# A nanobody against a Sphingomonas LuxR-type domain

A cysteine flanked by leucines sits at the end of a helix in the target, an HTH LuxR-type domain-containing protein from Sphingomonas. The starting nanobody (VHH) was modeled over this patch.

Target sequence: MLNATERVIAGRRATPTVHTPAPTSELLSLREREIAQLVTCGLSNKEIAQTLRISHWTVSTHLRRVFAKLDINRRVELCRLVTNENAPRLPG

Starting nanobody: QVQLQESGGGLVQAGGSLRLSCAASGISTSNSFVAWYRQTPGKQRERIAIITSGGGASYVDSVKGRFTISRDDAKNTMYLQMNSLIPEDTAVYYCNLTSFRRRALSFFWGRGTQVTVSS

This is the structural model for those sequences.
């Protein structure tokens, strides 16, 4: 059983009969993984471009590739694929 | 198992400074993106600063120029230097680590440290 995070990075393998899960880290380039991480942290494309010191156009291009590889259409779908561990509790 | 522990919070007068630390165990920070979030009662948690594994940093407008995020991967520790504090900065501050771990994208959270800025 794959959790949401594994669906983001689960890979191309020669597994025959089941729907292919979300692409592995092997399908996302290093830059695509960096951009996906920043999206899940809530940064806008402008903020990502500034943080990585690349153009806004380059961010948009990589993000479209991430969406295509993960078979998703929106940033919020990417954020839903993240596993939250040790989620903090509010002080009582 | 991964644990993040914040320290360095406390009470400070407006205009003052604090340095928050976040020590990680069970995971290396060197391949991770590190962020600081804060939360006031009744509001959603807000990301205020992030630093990538390569050192690029970004801040929300309300803290730009006053706060500096940094990392020391040799000590597996991250920092938030907070200058020119104002009462609106009063919140619980959480460190957050985002990483591809075991080919999954995971968020790890600290337990938080209280910062209180008196006027």
């Amino acid at each position: 059983m794959l959790n949401a995070t594994e669906r983001v990075i689960a890979g191309r393998r020669a597994t025959p009969t089941v729907h292919t899960p979300a692409p592995t880290s092997e399908l996302l380039s290093l830059r695509e993984r960096e951009i996906a991480q920043l999206v899940t942290c809530g940064l806008s494309n402008k903020e990502i471009a500034q943080t990585l010191r690349i153009s806004h156009w380059t961010v948009s291009t990589h993000l479209r590739r991430v969406f295509a590889k993960l078979d998703i259409n929106r940033r919020v779908e990417l954020c839903r694929l993240v596993t939250n561990e040790n989620a903090p509790r509010l002080p009582g | 198992q991964v644990q993040l522990q914040e320290s360095g919070g406390g009470l400070v007068q407006a205009g003052g400074s604090l340095r928050l630390s976040c020590a990680a165990s069970g995971i290396s920070t060197s391949n991770s993106f590190v962020a600081w979030y804060r939360q006031t009662p009744g509001k959603q948690r807000e990301r205020i600063a992030i630093i990538t594994s390569g050192g690029g940093a970004s801040y929300v407008d309300s803290v730009k120029g006053r706060f500096t995020i940094s990392r020391d991967d040799a000590k597996n520790t991250m920092y938030l230097q907070m200058n020119s504090l104002i009462p609106e900065d009063t919140a619980v501050y959480y460190c957050n680590l985002t990483s591809f771990r075991r080919r999954a994208l995971s968020f790890f959270w600290g337990r938080g440290t209280q910062v209180t800025v008196s006027s």

Numbering runs sequentially along each chain, with no antibody scheme. All structures and binding effects here were computed, and none has been tested by experiment.

The nanobody's Phe33 (CDR1), Ile50 and Thr52 (CDR2) gathered around target Leu38, near that cysteine, Cys41. CDR3 crossed target Gln37 and Thr40, then paired its backbone with the target strand at Thr83 and Glu85. Each variant was compared with the parent sequence, the best design up to that point.

1. R103K changed a CDR3 arginine that only grazed target Ile9. Predicted binding was essentially unchanged, and the mutation was not kept. The lysine brushed target Ala22 and Thr24, so one loosely engaged positive side chain had apparently replaced another.

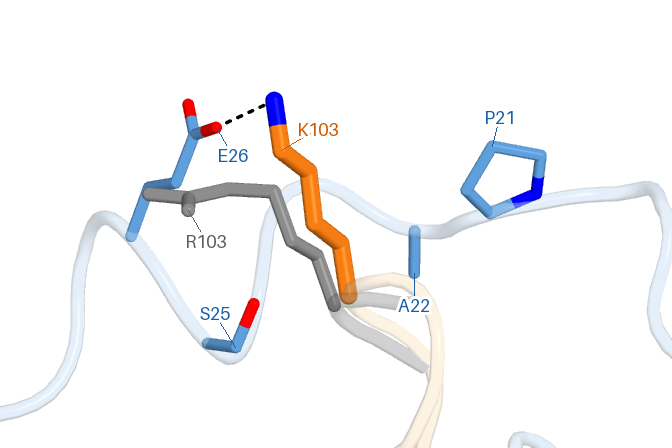
R103K near target Pro21, Ala22, Ser25 and Glu26, with the old side chain gray, the new one orange and target residues blue. Only one of the repeated predictions is pictured each time, with dashes for its possible hydrogen bonds; the discussion ignores those that don't recur across predictions.

2. F100L+L105M altered two CDR3 residues: Phe100 lay against target Arg33 and Gln37, and Leu105 against Gln37, Thr40 and Val82. Predicted affinity fell, and the pair was dropped. No reliable pose emerged. Losing the aromatic ring may have mattered, but the two effects could not be separated.

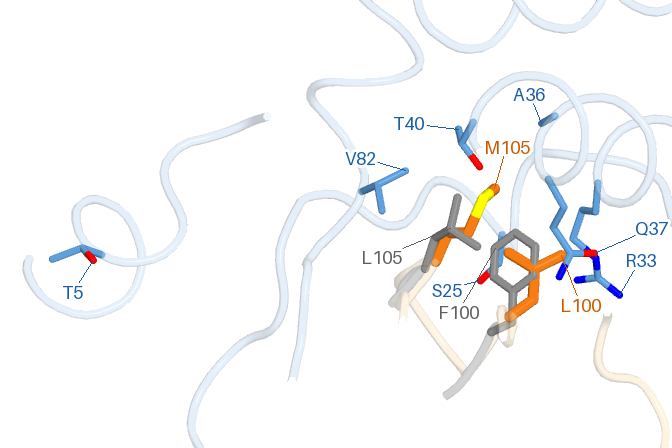
F100L+L105M with target Arg33, Gln37, Thr40 and Val82.

3. L105Q+F108N put amides in place of that leucine and of CDR3 Phe108, which rested against target Glu85. The variant scored about level with the parent sequence and was set aside. Neither amide held a steady contact, but the pose shifted, and nanobody Ser58 hydrogen-bonded to target Thr51 while Phe100 reached target Val82. These gains may have offset the losses.

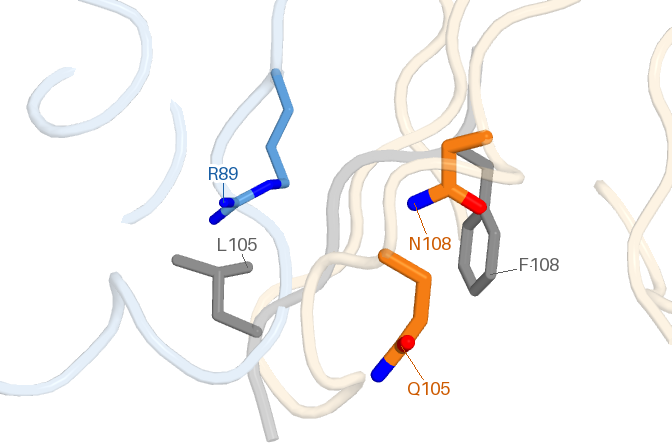
L105Q+F108N with target Arg89.

4. T98K+L105I paired a reshaped side chain at 105 with a change to CDR3 Thr98, which touched target Gln37 and Cys41. The predicted effect was neutral, so neither was retained. In a shifted pose, Lys98 hydrogen-bonded to target Thr40, and Ile105 kept the contact with target Val82. Contacts seemed to have been traded without net gain.

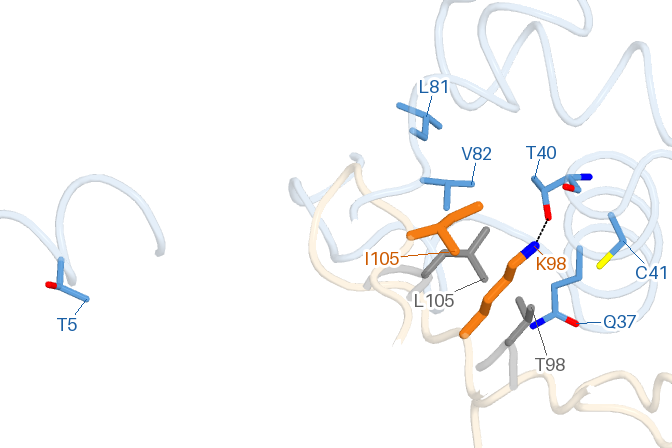
T98K+L105I with target Gln37, Thr40, Cys41 and Val82.

5. I50F+F108H enlarged the CDR2 residue covering target Leu38, Cys41 and Leu43, and put histidine beside target Glu85. The pair was expected to hurt binding and was discarded. The nanobody could not be placed with confidence. A ring at 50 may have crowded the patch, though the histidine could also have contributed.

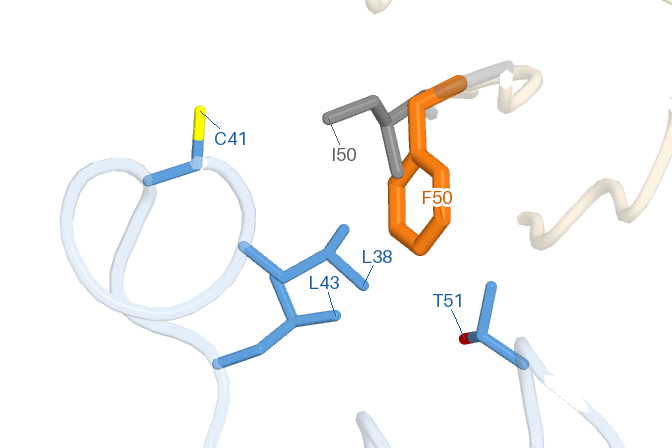
I50F with target Leu38, Cys41, Leu43 and Thr51.

6. I50L offered the same hydrophobic patch an isomer of isoleucine. Predicted affinity hardly moved, and Ile50 stayed. The leucine touched target Leu38 and Cys41 but not Leu43, suggesting that exact branching mattered little.

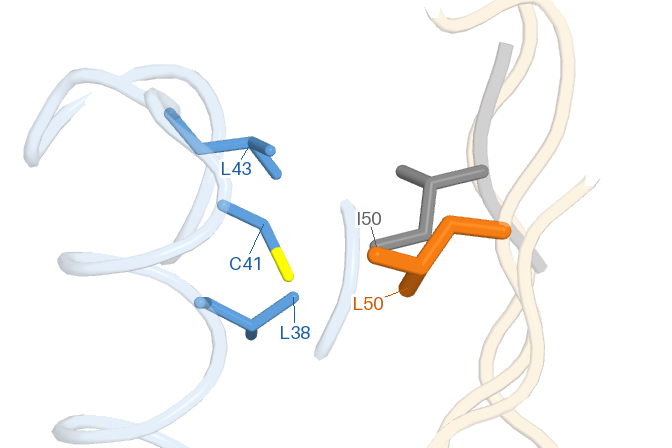
I50L with target Leu38, Cys41 and Leu43.

7. T52N+F107S changed CDR2 Thr52, which met target Leu38, and CDR3 Phe107, which spanned target Thr40, Cys41, Val82 and Asn84. Predicted binding was reduced, and the variant was abandoned. Its pose was too uncertain to interpret. Serine was plausibly too short to bridge helix and strand, but it was not tested alone.

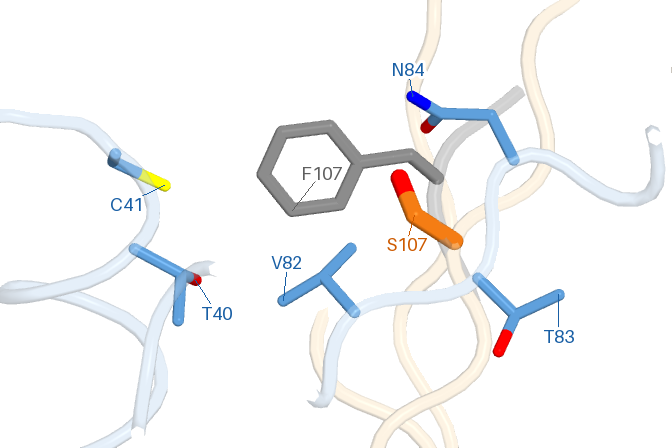
F107S with target Thr40, Cys41, Val82 and Asn84.

8. I50Y+G56Q placed tyrosine over the cysteine patch and added a side chain to CDR2 Gly56, which skimmed target Thr51. This variant was inferior by the score and went no further. Again a ring at 50 coincided with no dependable pose, consistent with crowding, although the glutamine's share was unknown.

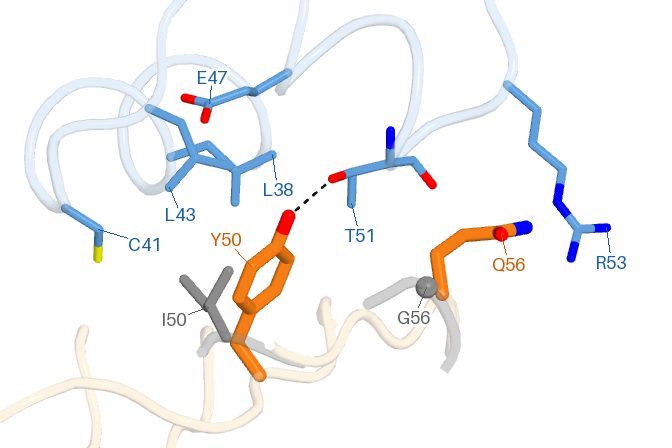
I50Y+G56Q with target Leu38, Cys41, Leu43 and Thr51.

9. F33M+R102G replaced the CDR1 ring lying against target Glu34, Gln37 and Leu38, and removed a CDR3 arginine that scarcely reached target Ile9. Predicted affinity rose sharply, and this became the parent sequence. Met33 exchanged the Glu34 contact for one with target Cys41, while nanobody Thr52 and the Gly54 backbone gained hydrogen bonds to Glu34. Gly102 lay lightly beside target Thr24. The slimmer methionine may have let CDR2 approach, and glycine may have eased the CDR3 turn, but neither could be credited alone.

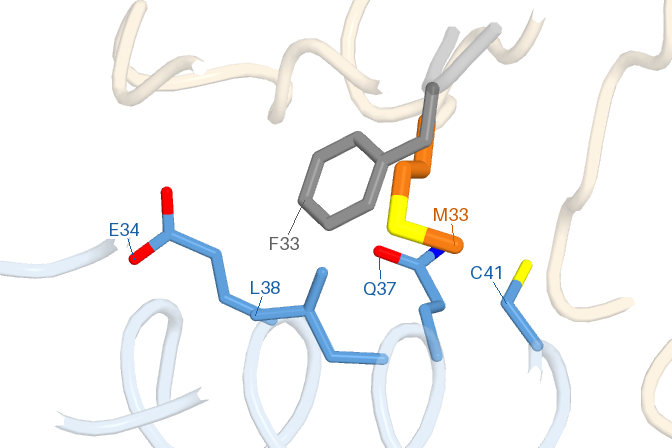
F33M with target Glu34, Gln37, Leu38 and Cys41.

10. F100Y+S106K added a hydroxyl to Phe100, now nestled among target Leu28, Arg33, Ala36 and Gln37, and lengthened CDR3 Ser106, loosely near target Thr83 and Glu85. The predicted effect was negative, and both were rejected. Tyr100 reached target Thr24 but lost Leu28 and Ala36, and Lys106 touched Glu85 without a salt bridge. The hydroxyl may have displaced the ring from its nonpolar seat.

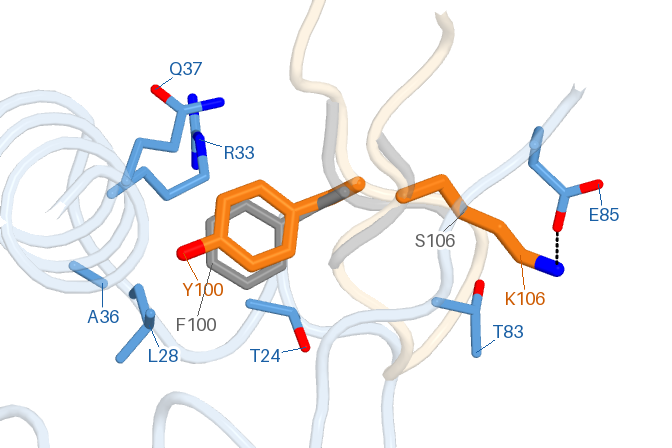
F100Y+S106K with target Leu28, Arg33, Ala36 and Glu85.

11. G102I put a branched side chain on the glycine beside target Thr24. Predicted binding weakened, so glycine remained. The isoleucine found no stable partner, and nanobody Phe100 lost target Ala36, while framework Tyr94 and Trp109 lost target Pro88. Bulk here probably disturbed the loop's seating.

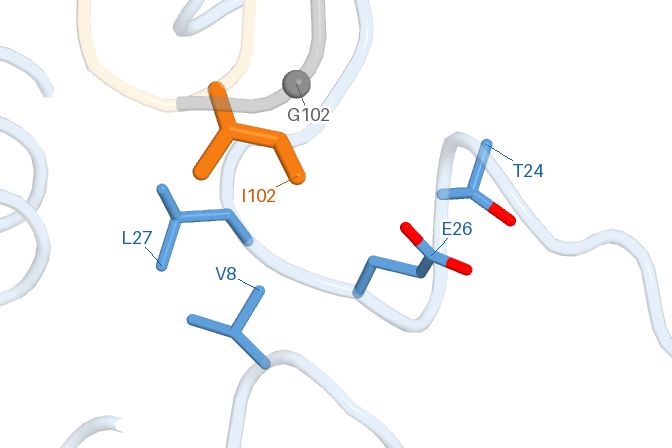
G102I with target Thr24, Glu26 and Leu27.

12. R103G removed an arginine that, in this parent sequence, hydrogen-bonded to the backbone of target Leu70. The mutation was expected to hurt and was not adopted. Glycine merely brushed target Pro23 and Thr24, and nanobody Leu105 lost a backbone bond to target Leu81. The arginine had apparently become a useful tether.

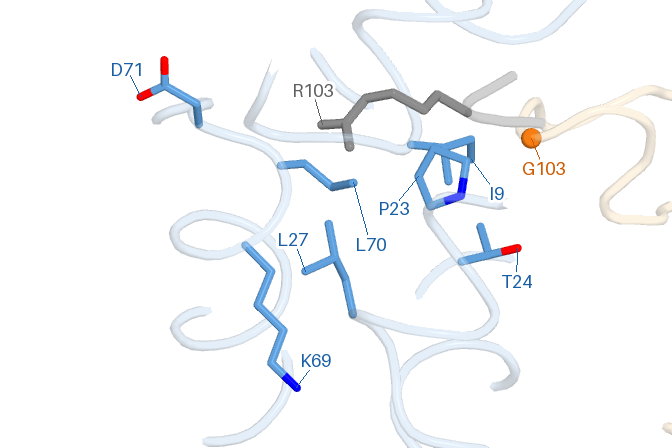
R103G with target Pro23, Thr24 and Leu70.

13. T52P+G54A altered both CDR2 residues that hydrogen-bonded to target Glu34. Predicted affinity dropped, leaving the parent sequence in place. Pro52 moved against target Thr51 and Leu52, and Ala54 only grazed the glutamate. Nanobody Ser53 picked up a bond to Glu34, which seemingly did not make up for those lost.

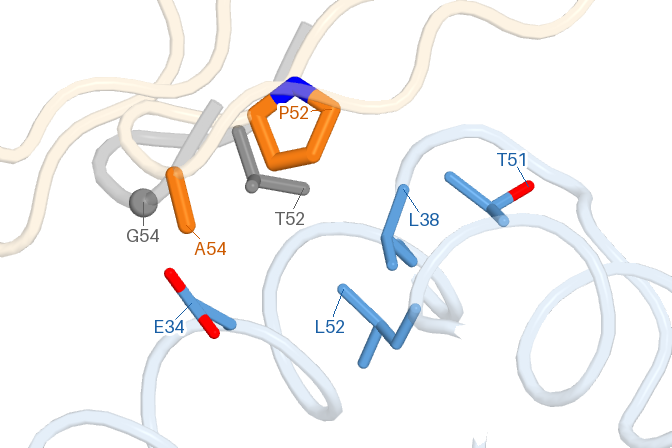
T52P+G54A with target Glu34, Leu38, Thr51 and Leu52.

14. G102N+R103W changed the glycine near target Thr24 and the arginine bonded to target Leu70. By the score the pair was inferior, and it was dropped. Asn102 made no lasting contact, and Trp103 lay against target Ala22 and Pro23. Backbone bonds to target Leu81 and Glu85 also disappeared, suggesting loosened strand pairing.

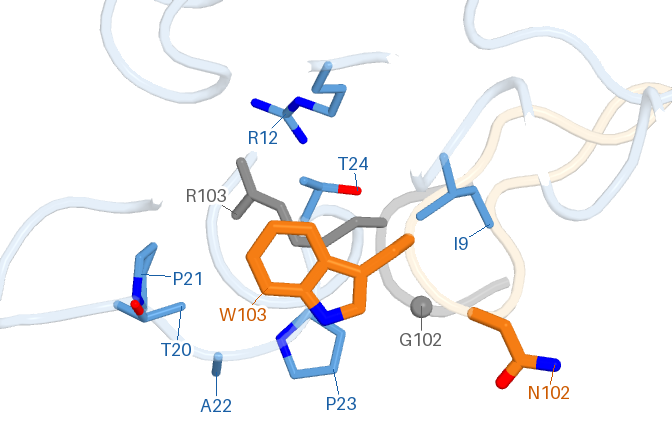
G102N+R103W with target Pro21, Ala22, Pro23 and Thr24.

15. G102A+L105I added a methyl near target Thr24 and reshaped the leucine touching target Thr40 and Val82. Predicted binding was about the same, and neither was carried forward. The Ala102 backbone hydrogen-bonded to Thr24, and Ile105 reproduced the leucine's contacts. The loop seemed to tolerate a small side chain at 102.

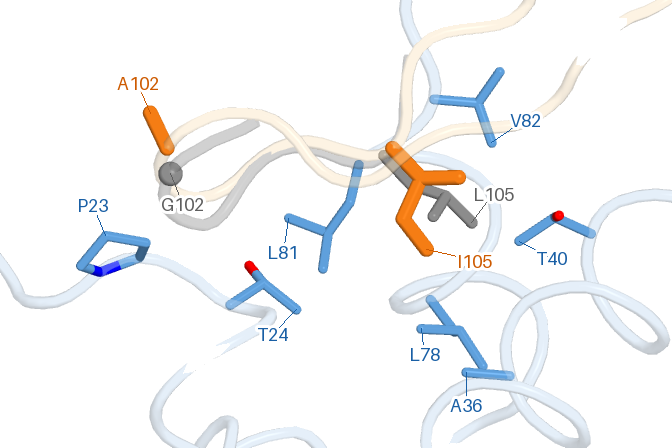
G102A+L105I with target Thr24, Thr40, Leu81 and Val82.

16. G56N gave an amide to the CDR2 glycine at the edge of target Thr51. Predicted binding improved, making this the new parent sequence. Asn56 hydrogen-bonded to the Thr51 backbone and lay against target Thr51 and Leu52. The short amide probably suited an exposed carbonyl at the end of that helix.

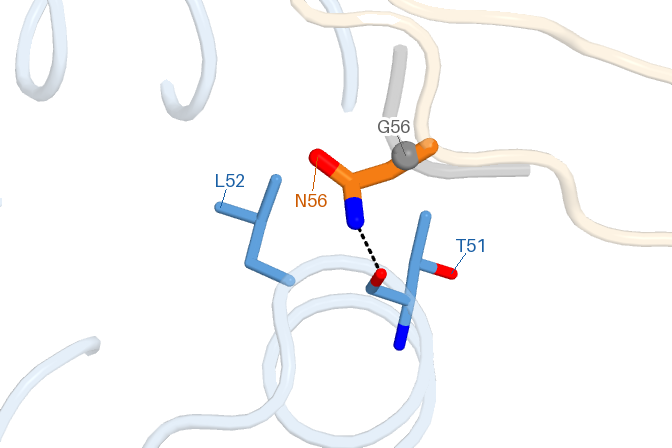
G56N with target Thr51 and Leu52.

17. N31F+N56M swapped CDR1 Asn31, in faint contact with target Gln37, and the asparagine bonded to target Thr51. The predicted effect was negative, so both asparagines stayed. Phe31 made a backbone bond to Gln37, and Met56 touched target Thr51, Leu52 and Arg53 but lost the hydrogen bond. That loss was a plausible cause, though the phenylalanine may have shared the blame.

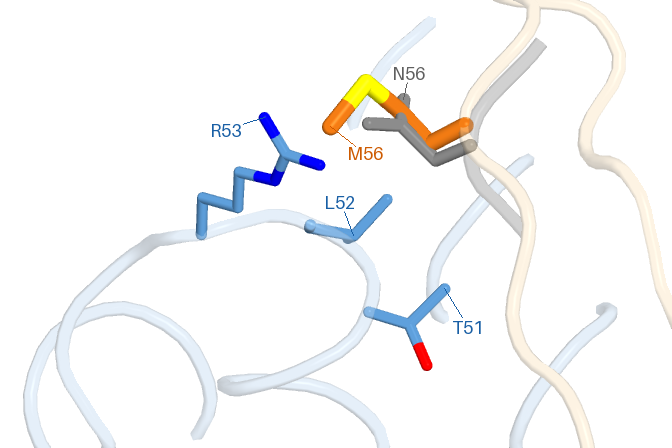
N56M with target Thr51, Leu52 and Arg53.

18. I50P replaced the isoleucine then touching target Leu38 and Cys41. Predicted affinity held steady, and the mutation was not kept. Proline contacted target Leu38 and Leu43, again suggesting that a modest aliphatic side chain sufficed.

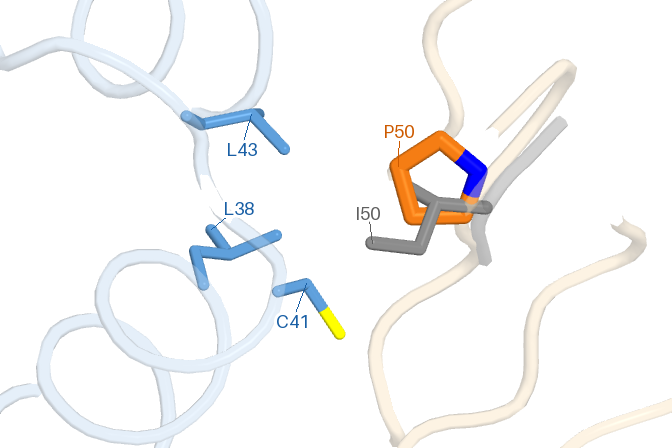
I50P with target Leu38, Cys41 and Leu43.

19. M33L+F107R changed the methionine against target Gln37 and Leu38, and the ring spanning target Thr40, Cys41, Val82 and Asn84. The variant was superior by the score and was adopted. Leu33 kept both contacts and reached Cys41. Arg107 gave up Cys41 but retained the other contacts and the strand pairing, adding hydrogen bonds to the side chain and backbone of Thr40. Its long stem may have stood in for the ring while its tip bonded, but neither mutation was isolated.

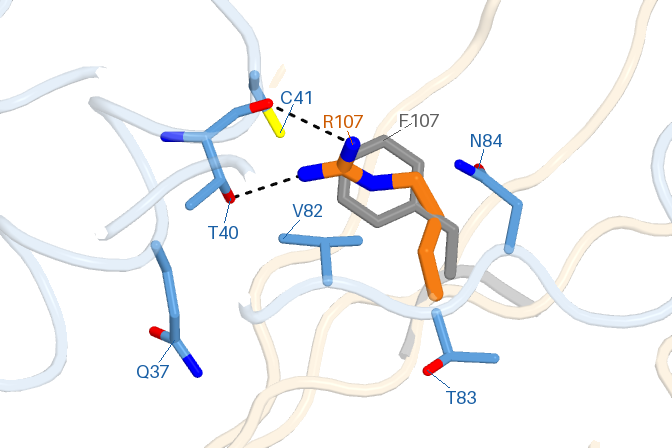
F107R with target Thr40, Cys41, Val82 and Asn84.

That last variant was the best overall. It carried F33L+G56N+R102G+F107R, had a confidently modeled interface, and was predicted to bind far better than the starting nanobody.

Final nanobody: QVQLQESGGGLVQAGGSLRLSCAASGISTSNSLVAWYRQTPGKQRERIAIITSGGNASYVDSVKGRFTISRDDAKNTMYLQMNSLIPEDTAVYYCNLTSFRGRALSRFWGRGTQVTVSS

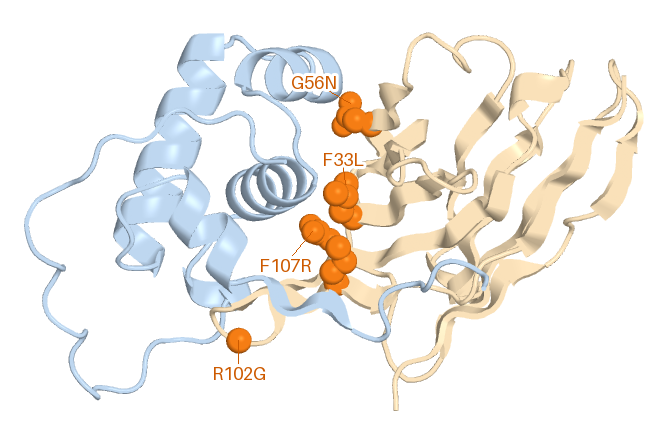
The final complex, with the target pale blue, the nanobody pale orange and side chains that differ from the start as orange spheres.

For this target, the predictions favor aliphatic side chains at nanobody positions 33 and 50 over target Leu38, Cys41 and Leu43, ringed by hydrogen bonds. In CDR2, they favor Thr52 and Gly54 beside target Glu34, and Asn56 against the backbone of target Thr51.

In CDR3, they favor Phe100 between target Leu28 and Ala36, glycine or alanine at 102, and Arg103 reaching target Leu70. Positions 105 and 107 carry the backbone pairing with the target strand. Leucine or isoleucine suits 105, and a long side chain suits 107, with arginine able to bond to target Thr40.

The predictions argue against a bulky residue at 102 and against stripping the side chain from 103. Less firmly, because these came in pairs, they disfavor aromatic rings at 50, leucine or tyrosine at 100, serine at 107, and mutations that cost CDR2 its hydrogen bonds to the target.